# Reading the interface between a nanobody and a DUF4864 protein

The target is a DUF4864 domain-containing protein from Saccharospirillum: MRSLLLLLLCCQLLAAGVQAEDSDNALEDQFRNLITQQLSALRSGDAEAAWAWAHPNIKGRFLTADRFYTMIARQYQPLTEFSVIRFRELEAAGDNWMLPVWLRTDDDQQYLAVYVLSETNQGEWRIAGCQLAEYQPPGI

The starting binder is a 114-residue nanobody: QVQLQESGGGLVQAGGSLRLSCAASGSISNFYFMGWYRQAPGKQREFVAISAEGLTYLAGSVKGRFTISRDNAKNTVYLQMNSLEPEDTAVYYCNVTAFFLFYWGQGTQVTVSA

Folding the sequences together gives this model.
Amino acid sequence: MRSLLLLLLCCQLLAAGVQAEDSDNALEDQFRNLITQQLSALRSGDAEAAWAWAHPNIKGRFLTADRFYTMIARQYQPLTEFSVIRFRELEAAGDNWMLPVWLRTDDDQQYLAVYVLSETNQGEWRIAGCQLAEYQPPGI
Amino acid sequence: QVQLQESGGGLVQAGGSLRLSCAASGSISNFYFMGWYRQAPGKQREFVAISAEGLTYLAGSVKGRFTISRDNAKNTVYLQMNSLEPEDTAVYYCNVTAFFLFYWGQGTQVTVSA
Repeated sequence: MRSLLLLLLCCQLLAAGVQAEDSDNALEDQFRNLITQQLSALRSGDAEAAWAWAHPNIKGRFLTADRFYTMIARQYQPLTEFSVIRFRELEAAGDNWMLPVWLRTDDDQQYLAVYVLSETNQGEWRIAGCQLAEYQPPGI
Repeated sequence: QVQLQESGGGLVQAGGSLRLSCAASGSISNFYFMGWYRQAPGKQREFVAISAEGLTYLAGSVKGRFTISRDNAKNTVYLQMNSLEPEDTAVYYCNVTAFFLFYWGQGTQVTVSA
């Protein structure tokens, strides 16, 4: 009987140790990965792969991956024609997160793409929007 | 489904100030981005400023002279324009964005005389 109690205590301690991760660092890494995967899909013309990361509210508005991709290619062209990206600081914004991404296009223009990350009703994070701004170099 | 009403344009002497307002109404009431673009005669529309809840971004040519703010209760974005220069002469367009959907106002004229 005493040996079984020790085994149960060891299992509980191992389970408790798995929960020690820093959730803020993990969340930022998840957002960088989501955006990188969507941008890679947009760059390669893979409408279905780009669509997979879109929030359900986007999906309800555009209805198909092809309509979404066509809109991006027309209205957010730098997201399909970049050569370099760099992430900036993650910012909390109400129930959402905003993650600015600097990008340089193939024709050497620079933009700041401000991404919105929003939680789904299923508790998953998805890309909910983006807006392009003029890039402002630091420290000039 | 979304209507934008811009106001506050006009004629002003160089060094003067104007405040633009844009009120959004319609079926969408939560915009991730509210902002301003401008188009001078014979030029392409260019970015001026956006407000993204906890973030503001301004074009380099207006940084330090213009300020953007919003009142979410009124669904209204403001552009405070100080130290105006003749090069700021343009039609200023309000823009709002939700879910990759974006909407444009009809524009308000700003004219800065030397």

The site has two parts. The target's strands present Met98, Val114, Val116 and Gln131 to the binder's CDR1 and CDR2 loops, with framework residues alongside. Its helices present Ile58, Arg61, Phe68, Met71 and Ile72 to CDR3, next to the target's loop residue Tyr76. Numbering runs sequentially along each chain and follows no antibody scheme.

All structures and binding effects described here are computed predictions, with no measurement behind them. Each mutant is made from, and compared with, the best design so far, called the incumbent.

## CDR3 between the helices and strands

The first mutant has methionine in place of Phe100, isoleucine in place of Leu101 and glutamine in place of Phe102. Phe100 sits in a hydrophobic pocket that includes the target's Ile58, Phe68, Ile72 and Tyr76, while Leu101 touches target Arg61 and Phe62, and Phe102 touches target Gln75. In this variant, the predicted bond with the target is stronger than in the starting design, and it becomes the incumbent.

Met100 occupies the pocket and hydrogen-bonds through its backbone to target Tyr76, and Ile101 keeps leucine's partners. Gln102 rests against Tyr76 and hydrogen-bonds to the backbone of target Gln75. The added polar contacts may help, though no single mutation can take the credit.

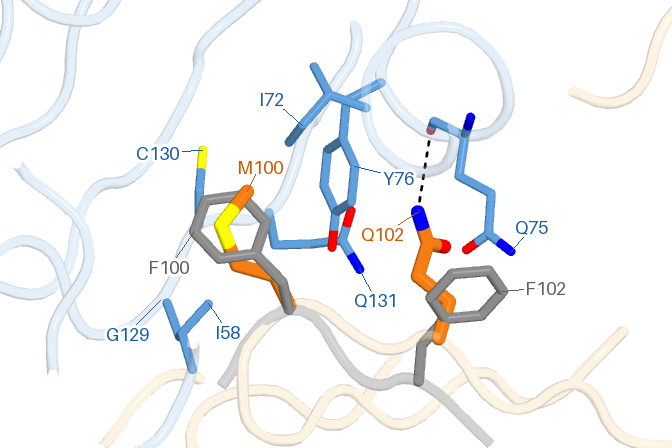
Methionine in place of Phe100 and glutamine in place of Phe102, near target Ile58, Gln75 and Tyr76, with old side chains gray, new ones orange and target residues blue. The close-ups each come from a single predicted structure, whose polar contacts are dashed; the description keeps to bonds found in a majority of the models.

Next comes leucine in place of Thr97, which hydrogen-bonds to the target's Gln131. With this mutation, the binder is expected to bind less avidly, so threonine stays. Leucine touches Gln131 but cannot hydrogen-bond through its side chain, and binder Gln102 loses its bond to target Gln75. This suggests that position 97 needs a polar group.

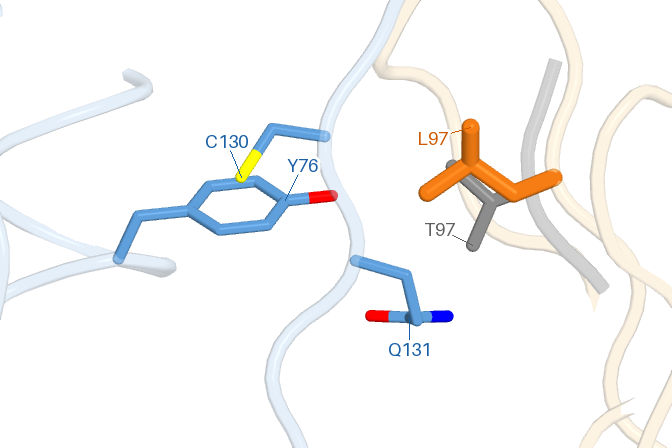
Leucine in place of Thr97, with target Tyr76, Cys130 and Gln131.

Aspartate in place of Phe99 changes a residue lying against the target's Asn57, Ile58 and Arg61. It is predicted to leave the binder about as potent as the incumbent, which is retained. Aspartate keeps those neighbors and forms a salt bridge with Arg61, to which binder Tyr103 now hydrogen-bonds. Charge pairing may roughly repay the loss of the ring.

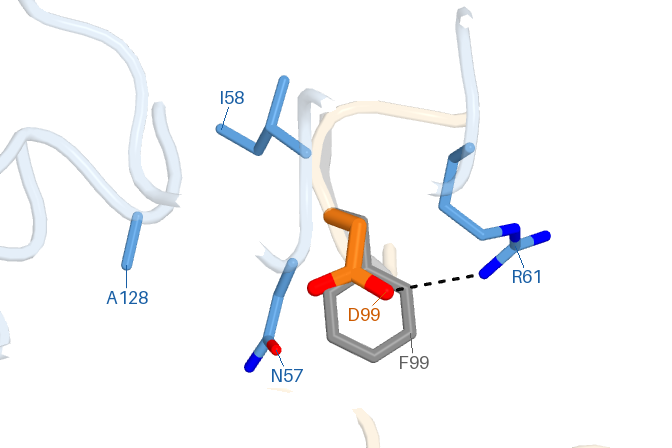
Aspartate in place of Phe99, with target Asn57, Ile58 and Arg61.

## CDR1 and the strand face

This mutant combines isoleucine in place of Phe33 with tryptophan in place of Thr97. Phe33 covers the target's Val114, Val116, Cys130 and Gln131, the last also being Thr97's partner. Here the computed bond with the target is far weaker than in the incumbent. The model cannot place the binder reliably, so the new contacts are unknown. Losing a ring at one position and crowding the other are both plausible causes.

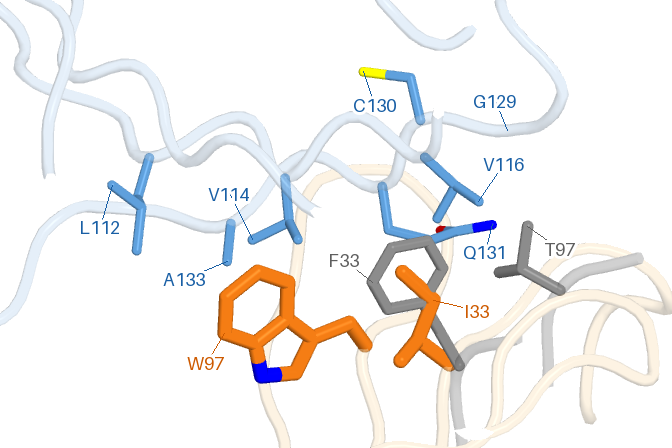
Isoleucine in place of Phe33 and tryptophan in place of Thr97, with target Val114, Val116 and Gln131.

CDR1 now receives leucine in place of Ile28, histidine in place of Tyr32 and asparagine in place of Phe33. Ile28 grazes target Arg61, Tyr32 lies on target Val116 and Ala128, and Phe33 covers the adjoining valine patch. With these mutations, the binder is predicted to bind far less avidly, and none is kept. No dependable bound structure emerges, but smaller, more polar side chains would probably suit that patch poorly.

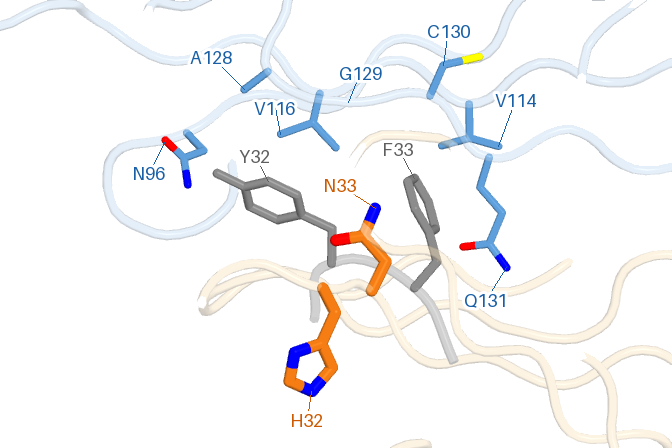
Asparagine in place of Phe33 and histidine in place of Tyr32, with target Val114, Val116 and Ala128.

## CDR2 and CDR3 across the site

The next mutant has tyrosine in place of Ile50, isoleucine in place of Phe99 and valine in place of Met100. On the target, these positions meet Gln131, the helix bearing Arg61 and the pocket, respectively. The mutations are expected to render the binder far less potent than the incumbent. Without a trustworthy model of the complex, contacts cannot explain this, although valine may be too short for the pocket.

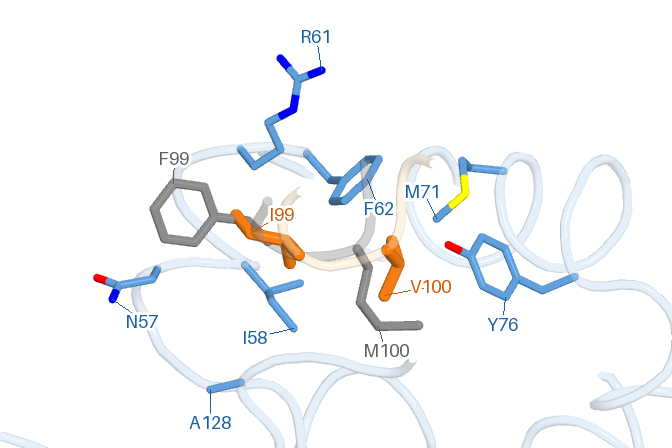
Valine in place of Met100 and isoleucine in place of Phe99, with target Ile58, Arg61 and Tyr76.

Glutamine in place of Ala98 alters a CDR3 residue with no persistent target contact. In this variant, the modelled bond with the target is stronger, and it becomes the incumbent. Glutamine makes no lasting contact either. However, binder Met100 now reaches target Met71, and binder Gln102 moves its hydrogen bond from the target's Gln75 backbone to Tyr76. The benefit is probably indirect, through the way the loop sits.

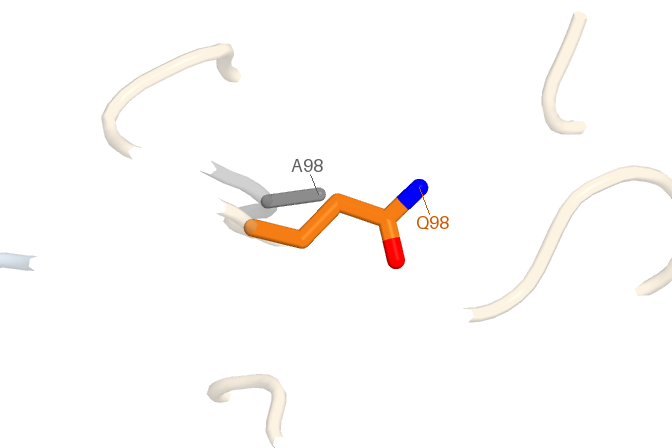
Glutamine in place of Ala98, with no target residue near enough to draw.

Another mutant carries leucine in place of Phe33, tryptophan in place of Ile50 and tyrosine in place of Phe99. The old residues touch the target's valine patch and Met98, its Gln131, and its Arg61 helix, respectively. With this set, the binder is predicted to bind far less avidly, so the incumbent stands.

Leu33 retains only target Gln131, while Trp50 adds target Val114. Tyr99 hydrogen-bonds to target Asn57 but leaves Arg61. The new contacts apparently cannot offset the lost packing.

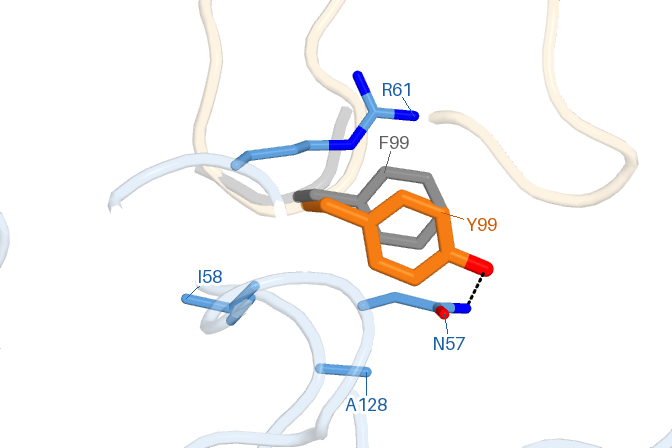
Tyrosine in place of Phe99, with target Asn57, Ile58, Arg61 and Ala128.

Now take histidine in place of Tyr57, glycine in place of Phe99 and phenylalanine in place of Met100. Tyr57 spans the target's Met98, Pro100, Leu112 and Val114, while the other two meet the Arg61 helix and the pocket. Together the mutations are predicted to make the binder less potent than the incumbent, and they are dropped.

His57 touches only target Leu112 and Tyr135. Gly99 trades its helix contacts for a backbone hydrogen bond to target Cys130, and Phe100 fills the pocket. Reduced coverage at positions 57 and 99 is a likely cost.

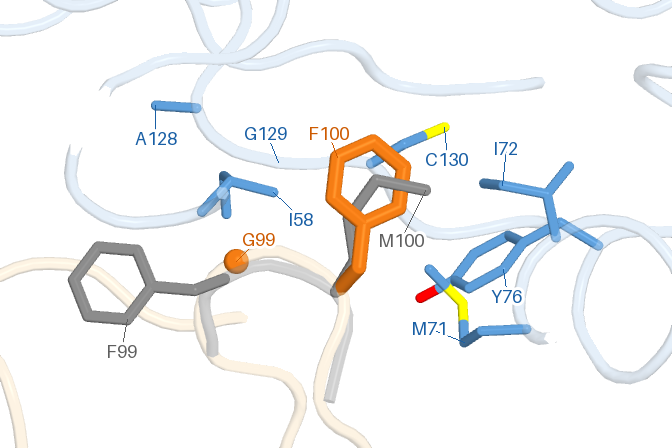
Phenylalanine in place of Met100 and glycine in place of Phe99, with target Ile58, Tyr76 and Cys130.

Isoleucine in place of Leu55 is paired with asparagine in place of Thr97. Leu55 touches target Glu91 and Met98, and Thr97 hydrogen-bonds to target Gln131. In this variant, the predicted bond with the target is stronger, and both mutations pass into the incumbent.

Ile55 keeps the same partners, whereas Asn97 hydrogen-bonds to the target's Tyr76 and Cys130 backbone. Bridging a loop and a strand may steady the interface, but the two mutations are not tested separately.

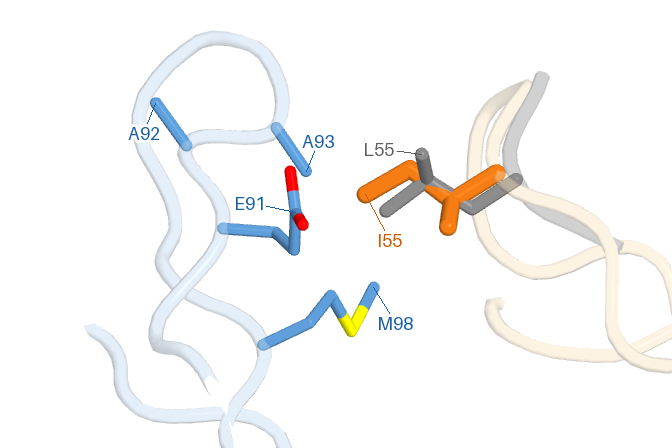
Isoleucine in place of Leu55, with target Glu91, Ala93 and Met98.

## Around the target's Met98 and valine patch

CDR2 receives proline in place of Ile50, leucine in place of Ala52 and valine in place of Ile55. Ile50 touches target Gln131, Ala52 touches target Met98, and Ile55 touches target Glu91 and Met98. With these mutations, the binder is expected to bind far less avidly, and all are discarded.

Pro50 has no stable contact, Leu52 and Val55 only brush the surface, and binder Tyr32 loses target Val116 and Ala128. Proline's backbone constraint or leucine's bulk may unseat the loops.

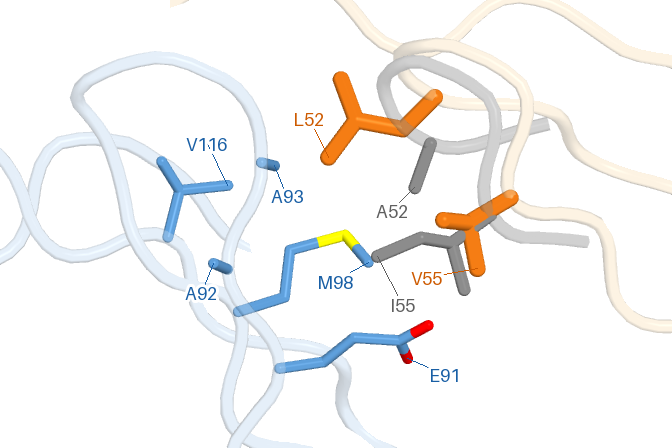
Valine in place of Ile55 and leucine in place of Ala52, with target Glu91, Met98 and Val116.

Asparagine in place of Phe33 now appears alone, replacing the ring over target Val114, Val116, Cys130 and Gln131. It is predicted to render the binder far less potent than the incumbent. Asparagine merely skims target Met98 and Gln131, and binder Tyr32 loses its packing, although binder Phe31 reaches Val116. This single mutation suggests that Phe33 both covers the hydrophobic patch and positions its neighbor.

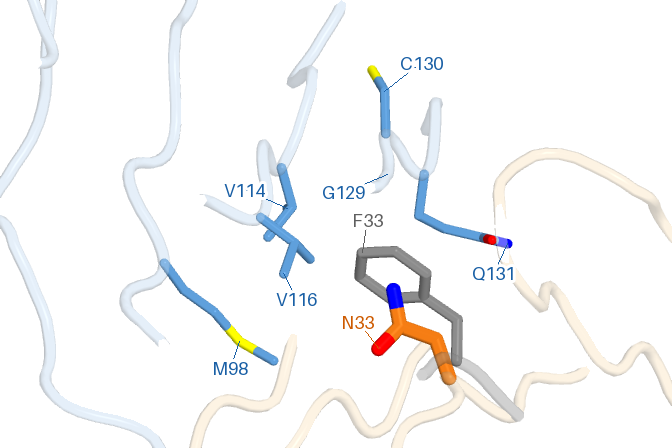
Asparagine in place of Phe33, with target Met98, Val114, Val116 and Gln131.

The next mutant has leucine in place of each of Tyr32, Ile55 and Phe99. On the target, these touch Val116 and Ala128, Glu91 and Met98, and the Arg61 helix, respectively. Its computed bond with the target is weaker than in the incumbent, which stays.

Leu55 and Leu99 keep the old partners, but Leu32 only grazes target Ala128 and Gly129, and binder Met100 loses target Phe68. The missing tyrosine ring is a reasonable suspect, though its effect is not isolated.

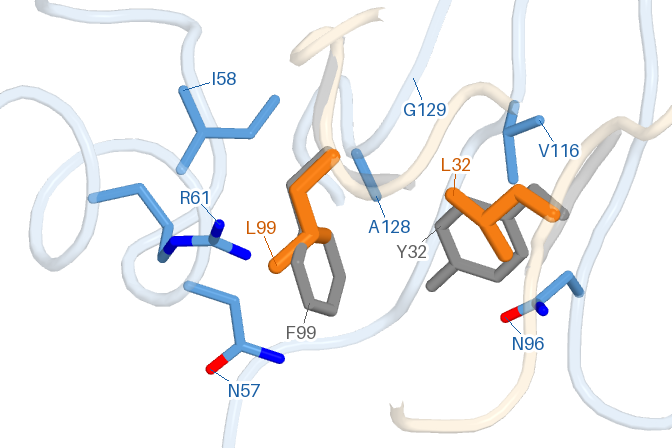
Leucine in place of both Phe99 and Tyr32, with target Arg61, Val116 and Ala128.

Alanine in place of Tyr32 and histidine in place of Phe33 change both rings on the valine patch. With this pair, the binder is predicted to bind far less avidly, and neither is kept. Ala32 makes no sustained contact, His33 touches only target Gln131, and binder Met100 loses target Phe68 and Ile72. A methyl group and a small polar ring probably bury too little of the patch.

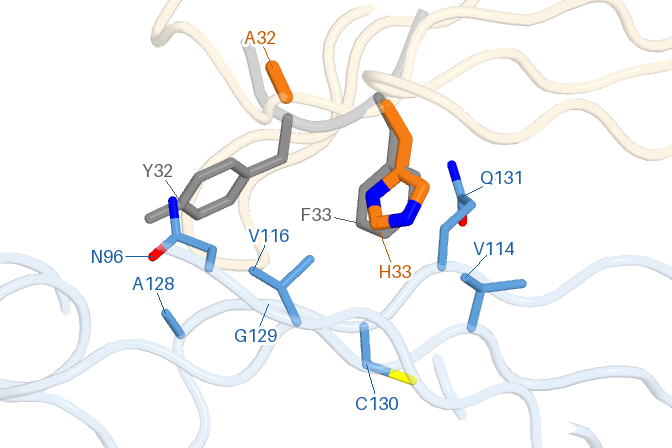
Histidine in place of Phe33 and alanine in place of Tyr32, with target Val114, Val116 and Gln131.

## The helical pocket and its rim

Phenylalanine in place of Met100 restores the starting residue among the target's Ile58, Phe68, Met71, Ile72 and Tyr76. It is expected to leave the binder about as potent as the incumbent, so methionine stays. Phenylalanine keeps the pocket contacts and the backbone hydrogen bond to Tyr76, and adds target Ile127. The pocket seems to accept either large hydrophobic side chain.

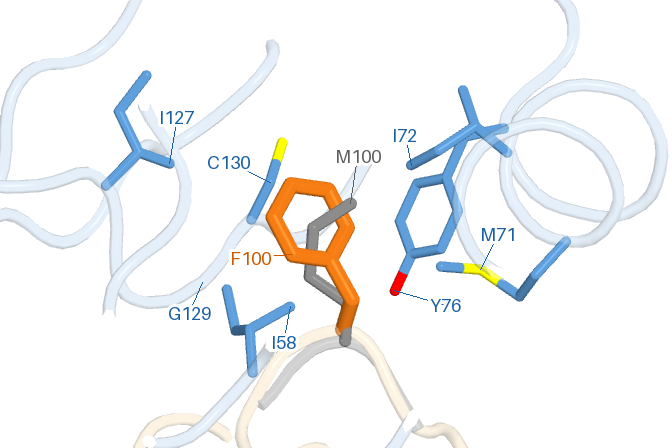
Phenylalanine in place of Met100, with target Ile58, Met71, Tyr76 and Ile127.

Leucine in place of Ile101 restores the starting residue against target Arg61 and Phe62. In this variant, the predicted bond with the target is about as strong as in the incumbent, which is retained. Leucine touches the same partners, although binder Met100 loses its backbone hydrogen bond and binder Phe33 gains target Met98. The rim appears indifferent to where this side chain branches.

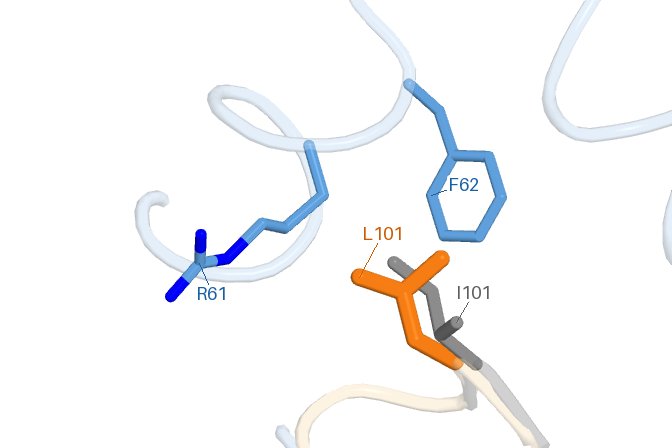
Leucine in place of Ile101, with target Arg61 and Phe62.

## The whole interface

The best design overall carries Ile55, Asn97, Gln98, Met100, Ile101 and Gln102: QVQLQESGGGLVQAGGSLRLSCAASGSISNFYFMGWYRQAPGKQREFVAISAEGITYLAGSVKGRFTISRDNAKNTVYLQMNSLEPEDTAVYYCNVNQFMIQYWGQGTQVTVSA

It is predicted to bind far better than the starting nanobody, and its interface is modelled with confidence.

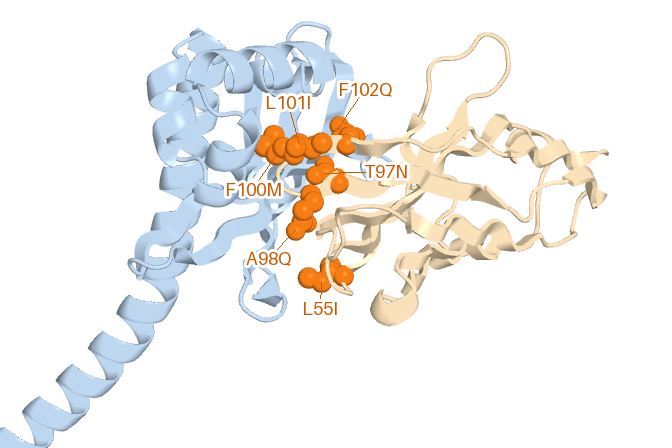
The whole final complex, with the target pale blue, the binder pale orange and side chains that differ from the start as orange spheres.

On the strand face, the predictions favor broad hydrophobic cover. Binder Phe33 has the clearest support, since every mutant replacing it fares far worse. The evidence for keeping the binder's Tyr32 and Tyr57 rings, aliphatic Ile50 and Ile55, and small Ala52 comes from combined mutations and is less certain.

In CDR3, they favor methionine or phenylalanine at position 100 to fill the pocket, with asparagine at 97 and glutamine at 102 offering hydrogen bonds around target Tyr76. Glutamine at 98 helps without a lasting contact of its own. Position 99 accepts phenylalanine or aspartate beside target Arg61, and 101 accepts leucine or isoleucine.

The predictions argue against shrinking the CDR1 rings at 32 and 33 or putting a bulky hydrophobic side chain at 97. More tentatively, they also discourage proline or a large aromatic at 50, glycine at 99 and a short side chain at 100.